Researcher: A tyrosine on one of the target's helices stands out, offering both a ring to pack against and a hydroxyl for hydrogen bonds. The target is a DUF1353 domain-containing protein from an unclassified Caudoviricetes phage, and the binder is a nanobody, numbered sequentially along its chain.

Target: MEEFSFTDIPLDYVITEDKFRFREDYPTPEVTVPKGLVTDGASVPRWLQGLYPAYYKYFPAAAVHDYMYGSGLYERKECDNLFRDNMRYRLKLSWRYWLVMWVFVRLCGSSHFTKRKAEGNVIQKR

Starting nanobody: QVQLVESGGGSVQAGGSLRLSCAASGSDFSINGMGWYRQAPGKQRELVAAIDNYGNIRYADFVKGRFTISRDNAKNTVYLQMNSLKPEDTAVYYCKAEEVPEDDYYDYEDYWGQGTQVTVSS

Modelled complex:
Amino acid sequence: MEEFSFTDIPLDYVITEDKFRFREDYPTPEVTVPKGLVTDGASVPRWLQGLYPAYYKYFPAAAVHDYMYGSGLYERKECDNLFRDNMRYRLKLSWRYWLVMWVFVRLCGSSHFTKRKAEGNVIQKR
Amino acid sequence: QVQLVESGGGSVQAGGSLRLSCAASGSDFSINGMGWYRQAPGKQRELVAAIDNYGNIRYADFVKGRFTISRDNAKNTVYLQMNSLKPEDTAVYYCKAEEVPEDDYYDYEDYWGQGTQVTVSS
């Protein structure tokens, strides 16, 4: 895995949609998340959000994962494994986050991946 | 329906260059990503390069900076500039496009070109 440290992400809060928009391109070794990407954080079902909020320490990994799901550049397994490795090795989160979230996307992410790939990423221009 | 027309293949000596083109025609751009794959005799088809709608690019490890993928959205065309070609680059090169269906995203399909032969002689 290529060495990389996530940095702070400049975001705009989109009042009308209760979501965040990337204020500038956010480069990572695998993809650059483009300026204007709209995200609601980690795509976590409500029953799991009590323990795994949509906006938490894993947000940069989740945003990359979400973008990659809609990009068409990688297979689902590759996206999911990068999500795990970004949380584990780059964000250095405890196993409670990278293992649980990885198992979740591996078991429950197939329909979400198909839907995101088909819908594409939402990119808002200034 | 998306139709892909490839061009630019041929024979070159080792160290030479080729530029592949793949023009997509059909409906408006619901195309999510485009890329190039190759298949040598007796081998599995493998990714060479892919590019998304926003300029993110993926190269296979064996490319090592020798190839450059680019996309002209106005012409619905993806290009592969291949430099410093080696005999092991000899293969049929296929263009791939991913369509995002407007009404039925559960049944989207990858579209493939017919392939163009690239032959690199020593």
């Amino acid at each position: 895995m290529e060495e990389f440290s996530f940095t702070d992400i400049p975001l705009d809060y989109v009042i009308t949609e209760d979501k965040f928009r990337f204020r500038e391109d956010y480069p990572t070794p695998e993809v650059t998340v483009p300026k204007g990407l709209v995200t609601d954080g980690a795509s976590v079902p409500r029953w799991l959000q009590g323990l795994y909020p949509a906006y938490y320490k894993y947000f940069p990994a989740a945003a990359v994962h979400d973008y990659m799901y809609g990009s068409g550049l990688y297979e689902r397994k590759e996206c999911d494994n990068l999500f795990r490795d970004n949380m584990r090795y780059r964000l250095k989160l405890s196993w409670r986050y990278w293992l649980v979230m990885w198992v979740f996307v591996r078991l429950c992410g197939s329909s979400h991946f198909t839907k995101r790939k088909a819908e594409g990423n939402v990119i808002q221009k200034r | 329906q998306v139709q892909l027309v490839e061009s630019g293949g041929g024979s070159v000596q080792a160290g030479g260059s080729l530029r592949l083109s793949c023009a997509a025609s059909g409906s408006d751009f619901s195309i999510n990503g485009m890329g190039w794959y190759r298949q040598a005799p007796g081998k599995q088809r493998e990714l060479v390069a892919a590019i998304d709608n926003y300029g993110n690019i993926r190269y296979a490890d064996f490319v090592k900076g020798r190839f450059t993928i680019s996309r002209d959205n106005a012409k619905n065309t993806v290009y592969l500039q291949m430099n410093s070609l080696k005999p092991e680059d000899t293969a049929v090169y296929y263009c791939k496009a991913e369509e995002v269906p407007e009404d039925d995203y559960y049944d989207y399909e990858d579209y493939w070109g017919q392939g163009t032969q690239v032959t690199v002689s020593s």

Modeller: Every structure and outcome here is computed, not measured. The starting nanobody has no reliably predicted position on the target.

Researcher: Would Asp52Thr, in CDR2, loosen the nanobody's grip?

Modeller: Yes, the predicted grip loosens. The replacement removes a negative charge, but neither version docks convincingly, so the comparison is uncertain and contacts cannot explain it. The starting sequence remains the working design.

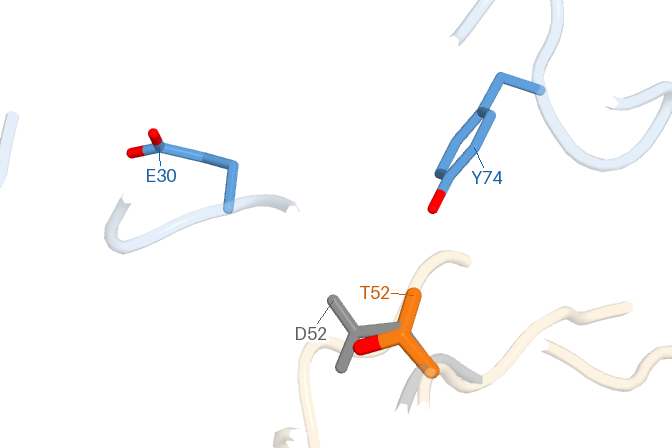
Asp52Thr near target Glu30 and Tyr74, with the old side chain gray, the new one orange and target residues blue. The close-ups each come from a single predicted structure, whose polar contacts are dashed; the text goes by what most predictions agree on, which may be fewer bonds.

Researcher: Is binding impaired by Val100Pro+Pro101Ser, in CDR3?

Modeller: No, it is predicted to be enhanced. A credible pose emerges, with Pro100 against target Ala118, while Ser101 makes no lasting contact. Moving the rigid proline may reshape the loop, though neither replacement can be credited alone. This becomes the working design.

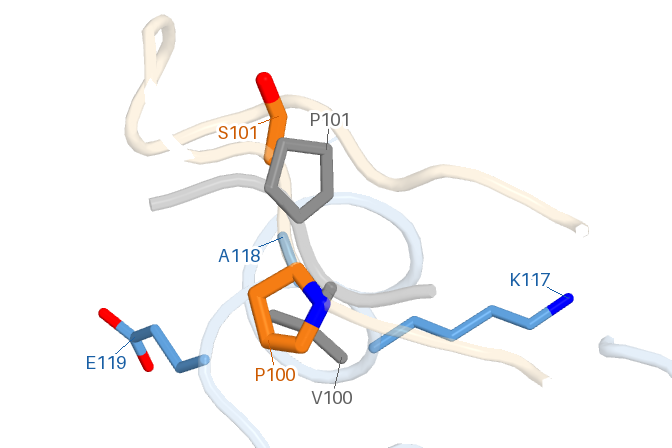
Val100Pro+Pro101Ser beside target Lys117, Ala118 and Glu119.

Researcher: Does Tyr105Pro+Tyr106Gly, further along CDR3, improve the fit?

Modeller: Yes, modelled binding improves. Position 105 has no stable contact either way. Tyr106 rests on target Lys115, whereas glycine only grazes that area. However, binder Asp107 now meets target Thr114, and binder Tyr108 hydrogen-bonds to target Lys117, so shedding the rings may let their neighbours settle. Both replacements carry forward.

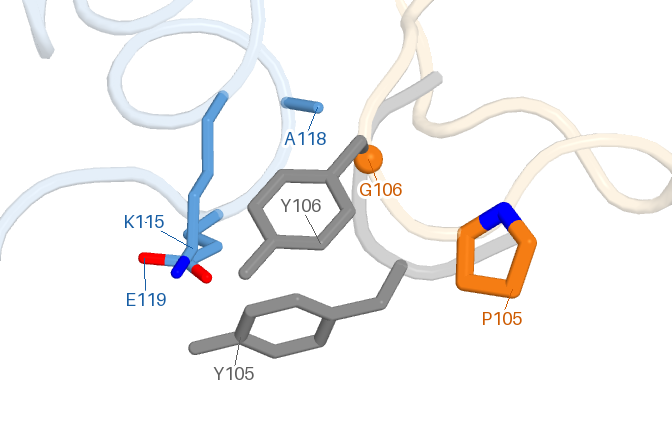
Tyr105Pro+Tyr106Gly near target Lys115, Ala118 and Glu119.

Researcher: Should I expect Tyr54Leu+Asn56His+Arg58Val, all in CDR2, to boost binding?

Modeller: No, expect a steep decline, with no dependable pose. In the working design, Tyr54 lies against target Pro34, Tyr67 and Ile123. Asn56 hydrogen-bonds to target Tyr67 and the Thr32 backbone, and Arg58 forms a salt bridge with target Glu78. Any of these could be the costly loss.

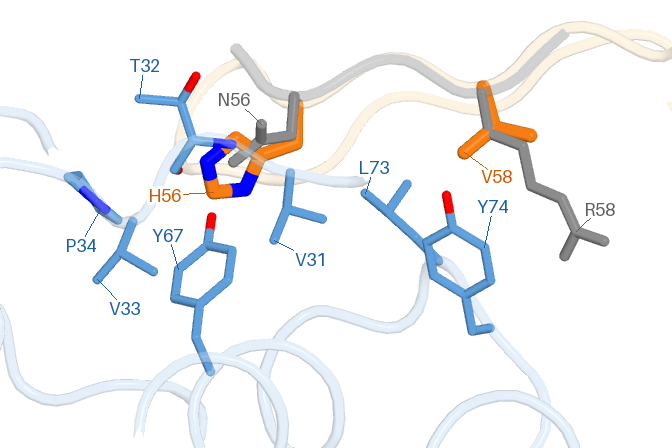
Asn56His and Arg58Val near target Thr32, Tyr67, Leu73 and Tyr74.

Researcher: Is the Arg58Ala variant a stronger or weaker binder than the working design?

Modeller: Much weaker, by prediction, and it no longer docks reliably. Besides pairing with target Glu78, the arginine hydrogen-bonds to the target's Leu73 backbone and packs against its Tyr74. Alanine has neither the reach nor the charge for this, which suggests Arg58 is an anchor.

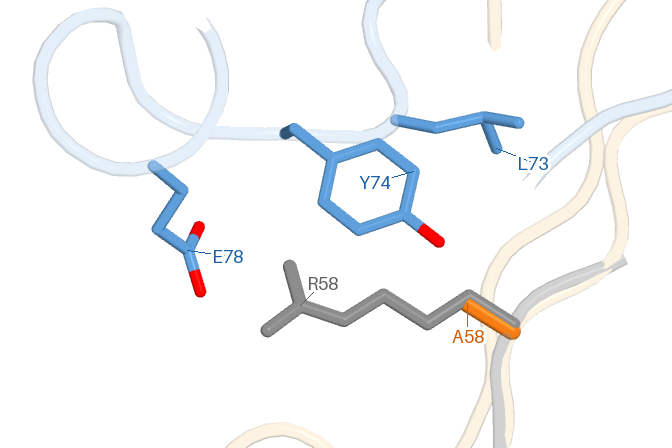
Arg58Ala beside target Leu73, Tyr74 and Glu78.

Researcher: How does binding shift, if at all, with Asp52Glu+Arg58Tyr+Gly106Ala?

Modeller: It shifts sharply downward in the model, and the pose becomes uncertain. Asp52 hydrogen-bonds to target Tyr67 and sits against target Ser71 and Leu73, where glutamate may be too long. Alanine adds only a methyl at a marginal contact. Tyrosine cannot keep Arg58's salt bridge, which might alone account for the drop.

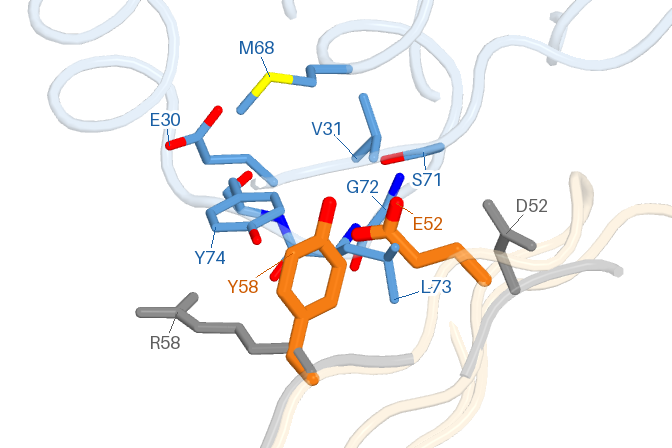
Asp52Glu and Arg58Tyr near target Ser71, Leu73 and Tyr74.

Researcher: Would the Ile51Trp+Asn56Asp+Gly106Phe variant lose grip?

Modeller: Yes, its predicted grip loosens greatly, leaving no clear pose. Ile51 only brushes target Leu73, and Gly106 is similarly peripheral, so large rings may crowd their loops. Aspartate also lacks the amide hydrogens that Asn56 can donate to the target's Thr32 backbone. These effects cannot be separated.

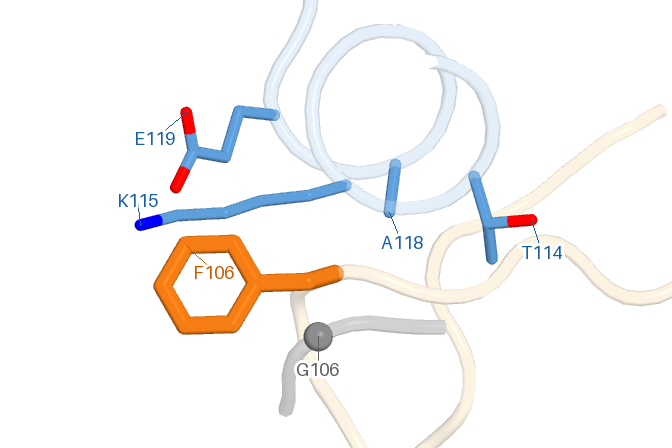
Gly106Phe near target Thr114, Lys115 and Ala118.

Researcher: Does Glu98Asp, in CDR3, impair binding?

Modeller: Not at all; the prediction is better binding. Both acids pack against target Lys117 and form a salt bridge with it, while binder Tyr108 loses its hydrogen bond to that lysine. The contacts don't explain the gain. Asp98 joins the working design.

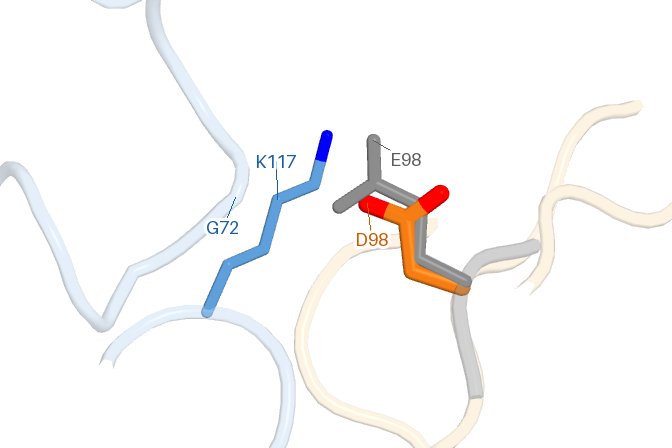
Glu98Asp beside target Gly72 and Lys117.

Researcher: Does Asp52Thr+Tyr54Asp+Asp98Arg improve complementarity?

Modeller: Yes, computed binding improves, and the pose shifts. Arg98 gives up the salt bridge to target Lys117 but hydrogen-bonds to the backbone of target Tyr69 and Phe113, packing against Gly70, Gly72 and Phe113 there. Its long side chain plausibly suits backbone left accessible by those glycines. Binder Lys96 also no longer sits near the like-charged target Lys117, though binder Tyr108 loses some packing.

In CDR2, Thr52 keeps the hydrogen bond to target Tyr67 and touches Ser71 as well as Leu73. Asp54 loses target Ile123 but retains Pro34 and adds a hydrogen bond to Tyr67. All three carry forward with shared credit, including the threonine that fared worse in the starting sequence.

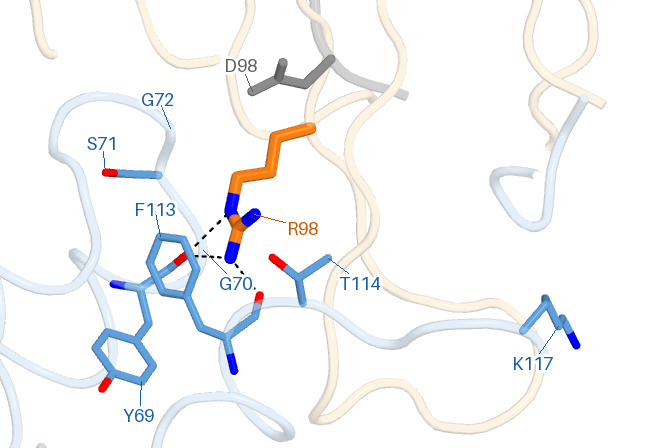
Asp98Arg among target Tyr69, Gly70, Gly72, Phe113 and Lys117.

Researcher: Should I expect a boost from Gly33His, in CDR1?

Modeller: No, expect a large decline. Glycine just skims target Ser71, while histidine packs against it and the pose moves. Binder Arg98 gains a hydrogen bond to the target's Gly70 backbone, but binder Asn32 loses its own. Arg98 also leaves target Gly72, and binder Tyr108 leaves target Tyr69. The ring probably needs more room than this spot offers.

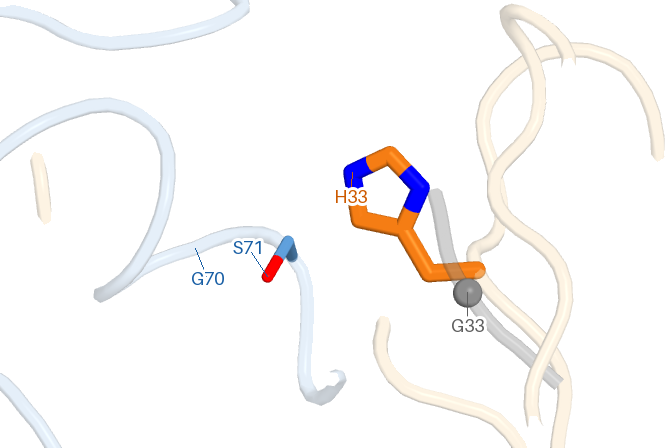
Gly33His beside target Gly70 and Ser71.

Researcher: Which describes the Asp54Phe variant, stronger or weaker?

Modeller: A far weaker binder, as modelled. Phenylalanine still touches target Pro34, but loses both the packing and the hydrogen bond with target Tyr67, and the pose shifts. Since tyrosine is accommodated here in earlier designs, the trouble is probably the lost Tyr67 contact more than the ring itself.

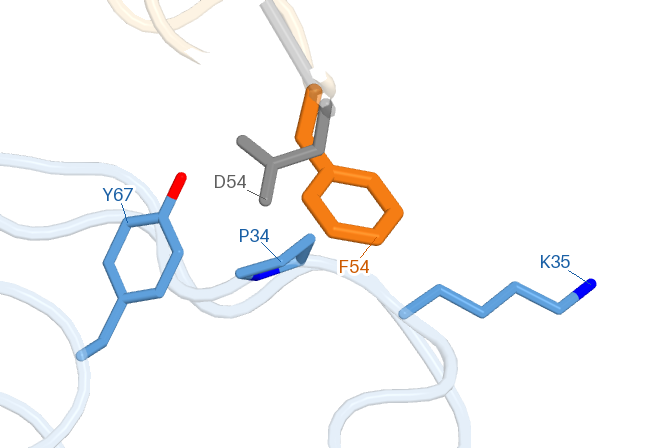
Asp54Phe near target Pro34, Lys35 and Tyr67.

Researcher: Which way does binding move with Arg58Val+Ser101Leu?

Modeller: Steeply downward in the prediction, with no trustworthy pose. Ser101 hardly reaches target Lys115, so it has little contact to lose. Valine removes Arg58's bonds to target Glu78 and the Leu73 backbone, the likelier cause given the alanine result.

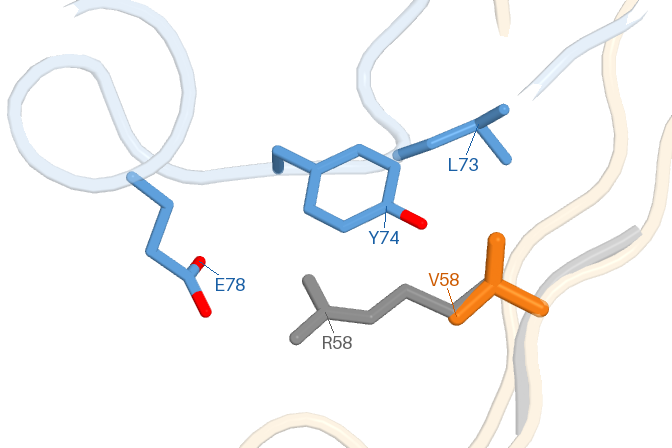
Arg58Val beside target Leu73, Tyr74 and Glu78.

Researcher: Would Thr52Ile+Ile57Val, in CDR2, loosen the grip?

Modeller: Yes, the modelled grip loosens severely, and docking becomes unreliable. Isoleucine is branched like threonine but has no hydroxyl for target Tyr67. Ile57 makes only glancing contact with target Leu73, so I suspect position 52, though the pair leaves that unproven.

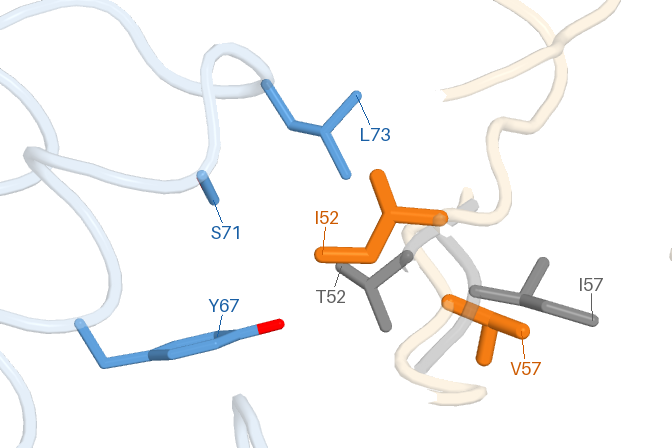
Thr52Ile+Ile57Val near target Tyr67, Ser71 and Leu73.

Researcher: Is binding impaired by Thr52Asp+Arg58Ser+Gly106Met?

Modeller: Yes, heavily, according to the prediction, and no settled pose remains. Asp52 can bond to target Tyr67 in earlier designs, and Gly106 only grazes target His112, though methionine adds bulk there. Serine, uncharged and too short to reach target Glu78, is the main suspect.

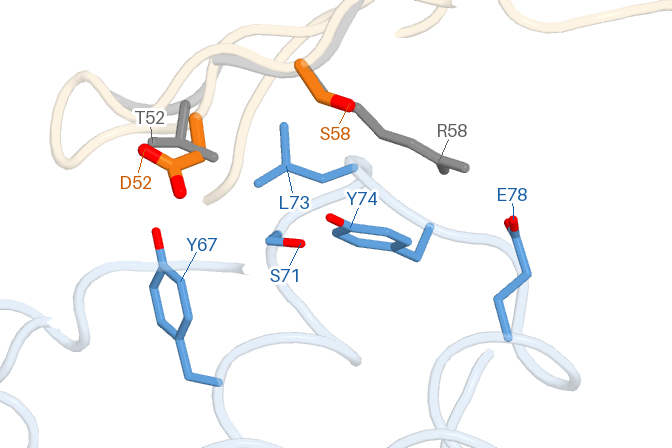
Thr52Asp and Arg58Ser near target Tyr67, Leu73, Tyr74 and Glu78.

Researcher: Does Asn32Gln+Thr52Ser+Arg98Lys improve the fit?

Modeller: No, predicted binding worsens greatly and the pose shifts. Gln32 loses asparagine's hydrogen bond to the target's Gly70 backbone. Ser52 still bonds to target Tyr67 but no longer packs on Leu73. Lys98 keeps the charge yet loses both backbone hydrogen bonds, and binder Asn56 comes away from target Val31 and Thr32. Exact side-chain shape seems to matter, though the blame cannot be divided.

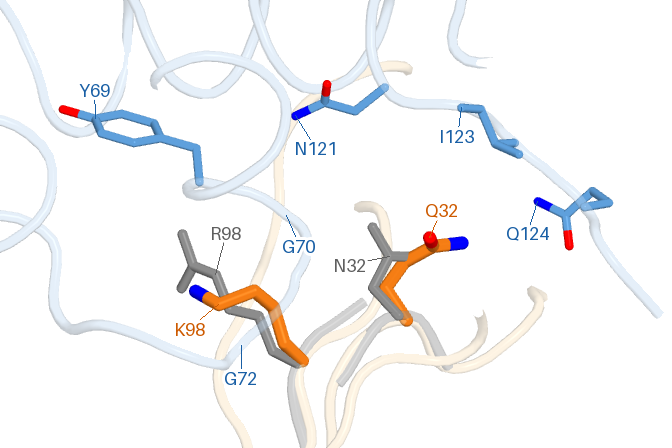
Asn32Gln and Arg98Lys near target Tyr69, Gly70 and Gly72.

Researcher: Which design is best overall?

Modeller: The working design, carrying Asp52Thr+Tyr54Asp+Glu98Arg+Val100Pro+Pro101Ser+Tyr105Pro+Tyr106Gly relative to the start. It is predicted to bind far better, with a confidently modelled interface.

Final nanobody: QVQLVESGGGSVQAGGSLRLSCAASGSDFSINGMGWYRQAPGKQRELVAAITNDGNIRYADFVKGRFTISRDNAKNTVYLQMNSLKPEDTAVYYCKAREPSEDDPGDYEDYWGQGTQVTVSS

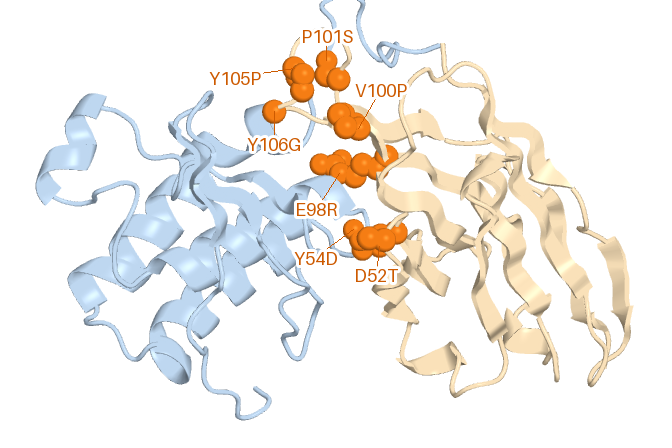
The final complex, with the target pale blue, the binder pale orange and side chains that differ from the start as orange spheres.

Researcher: What does this target want from a binder?

Modeller: The predictions favor small polar side chains around target Tyr67, supplied by binder Thr52, Asp54 and Asn56, with Ala50 and Thr52 against target Leu73. They favor arginine at binder position 58, reaching target Glu78 and the Leu73 backbone; every variant replacing it loses its pose. Binder Arg98 and Asn32 bond to the target's backbone around Tyr69, Gly70 and Phe113, though their support comes from combined replacements. Binder Tyr37, Asp107 and Tyr108 add hydrogen bonds to target Glu75, His112 and Lys115, respectively.

The predictions argue against bulk at binder position 33 and, less certainly, 106, against purely hydrophobic side chains at 54 and probably 52, and against assuming that a similar side chain preserves a hydrogen bond.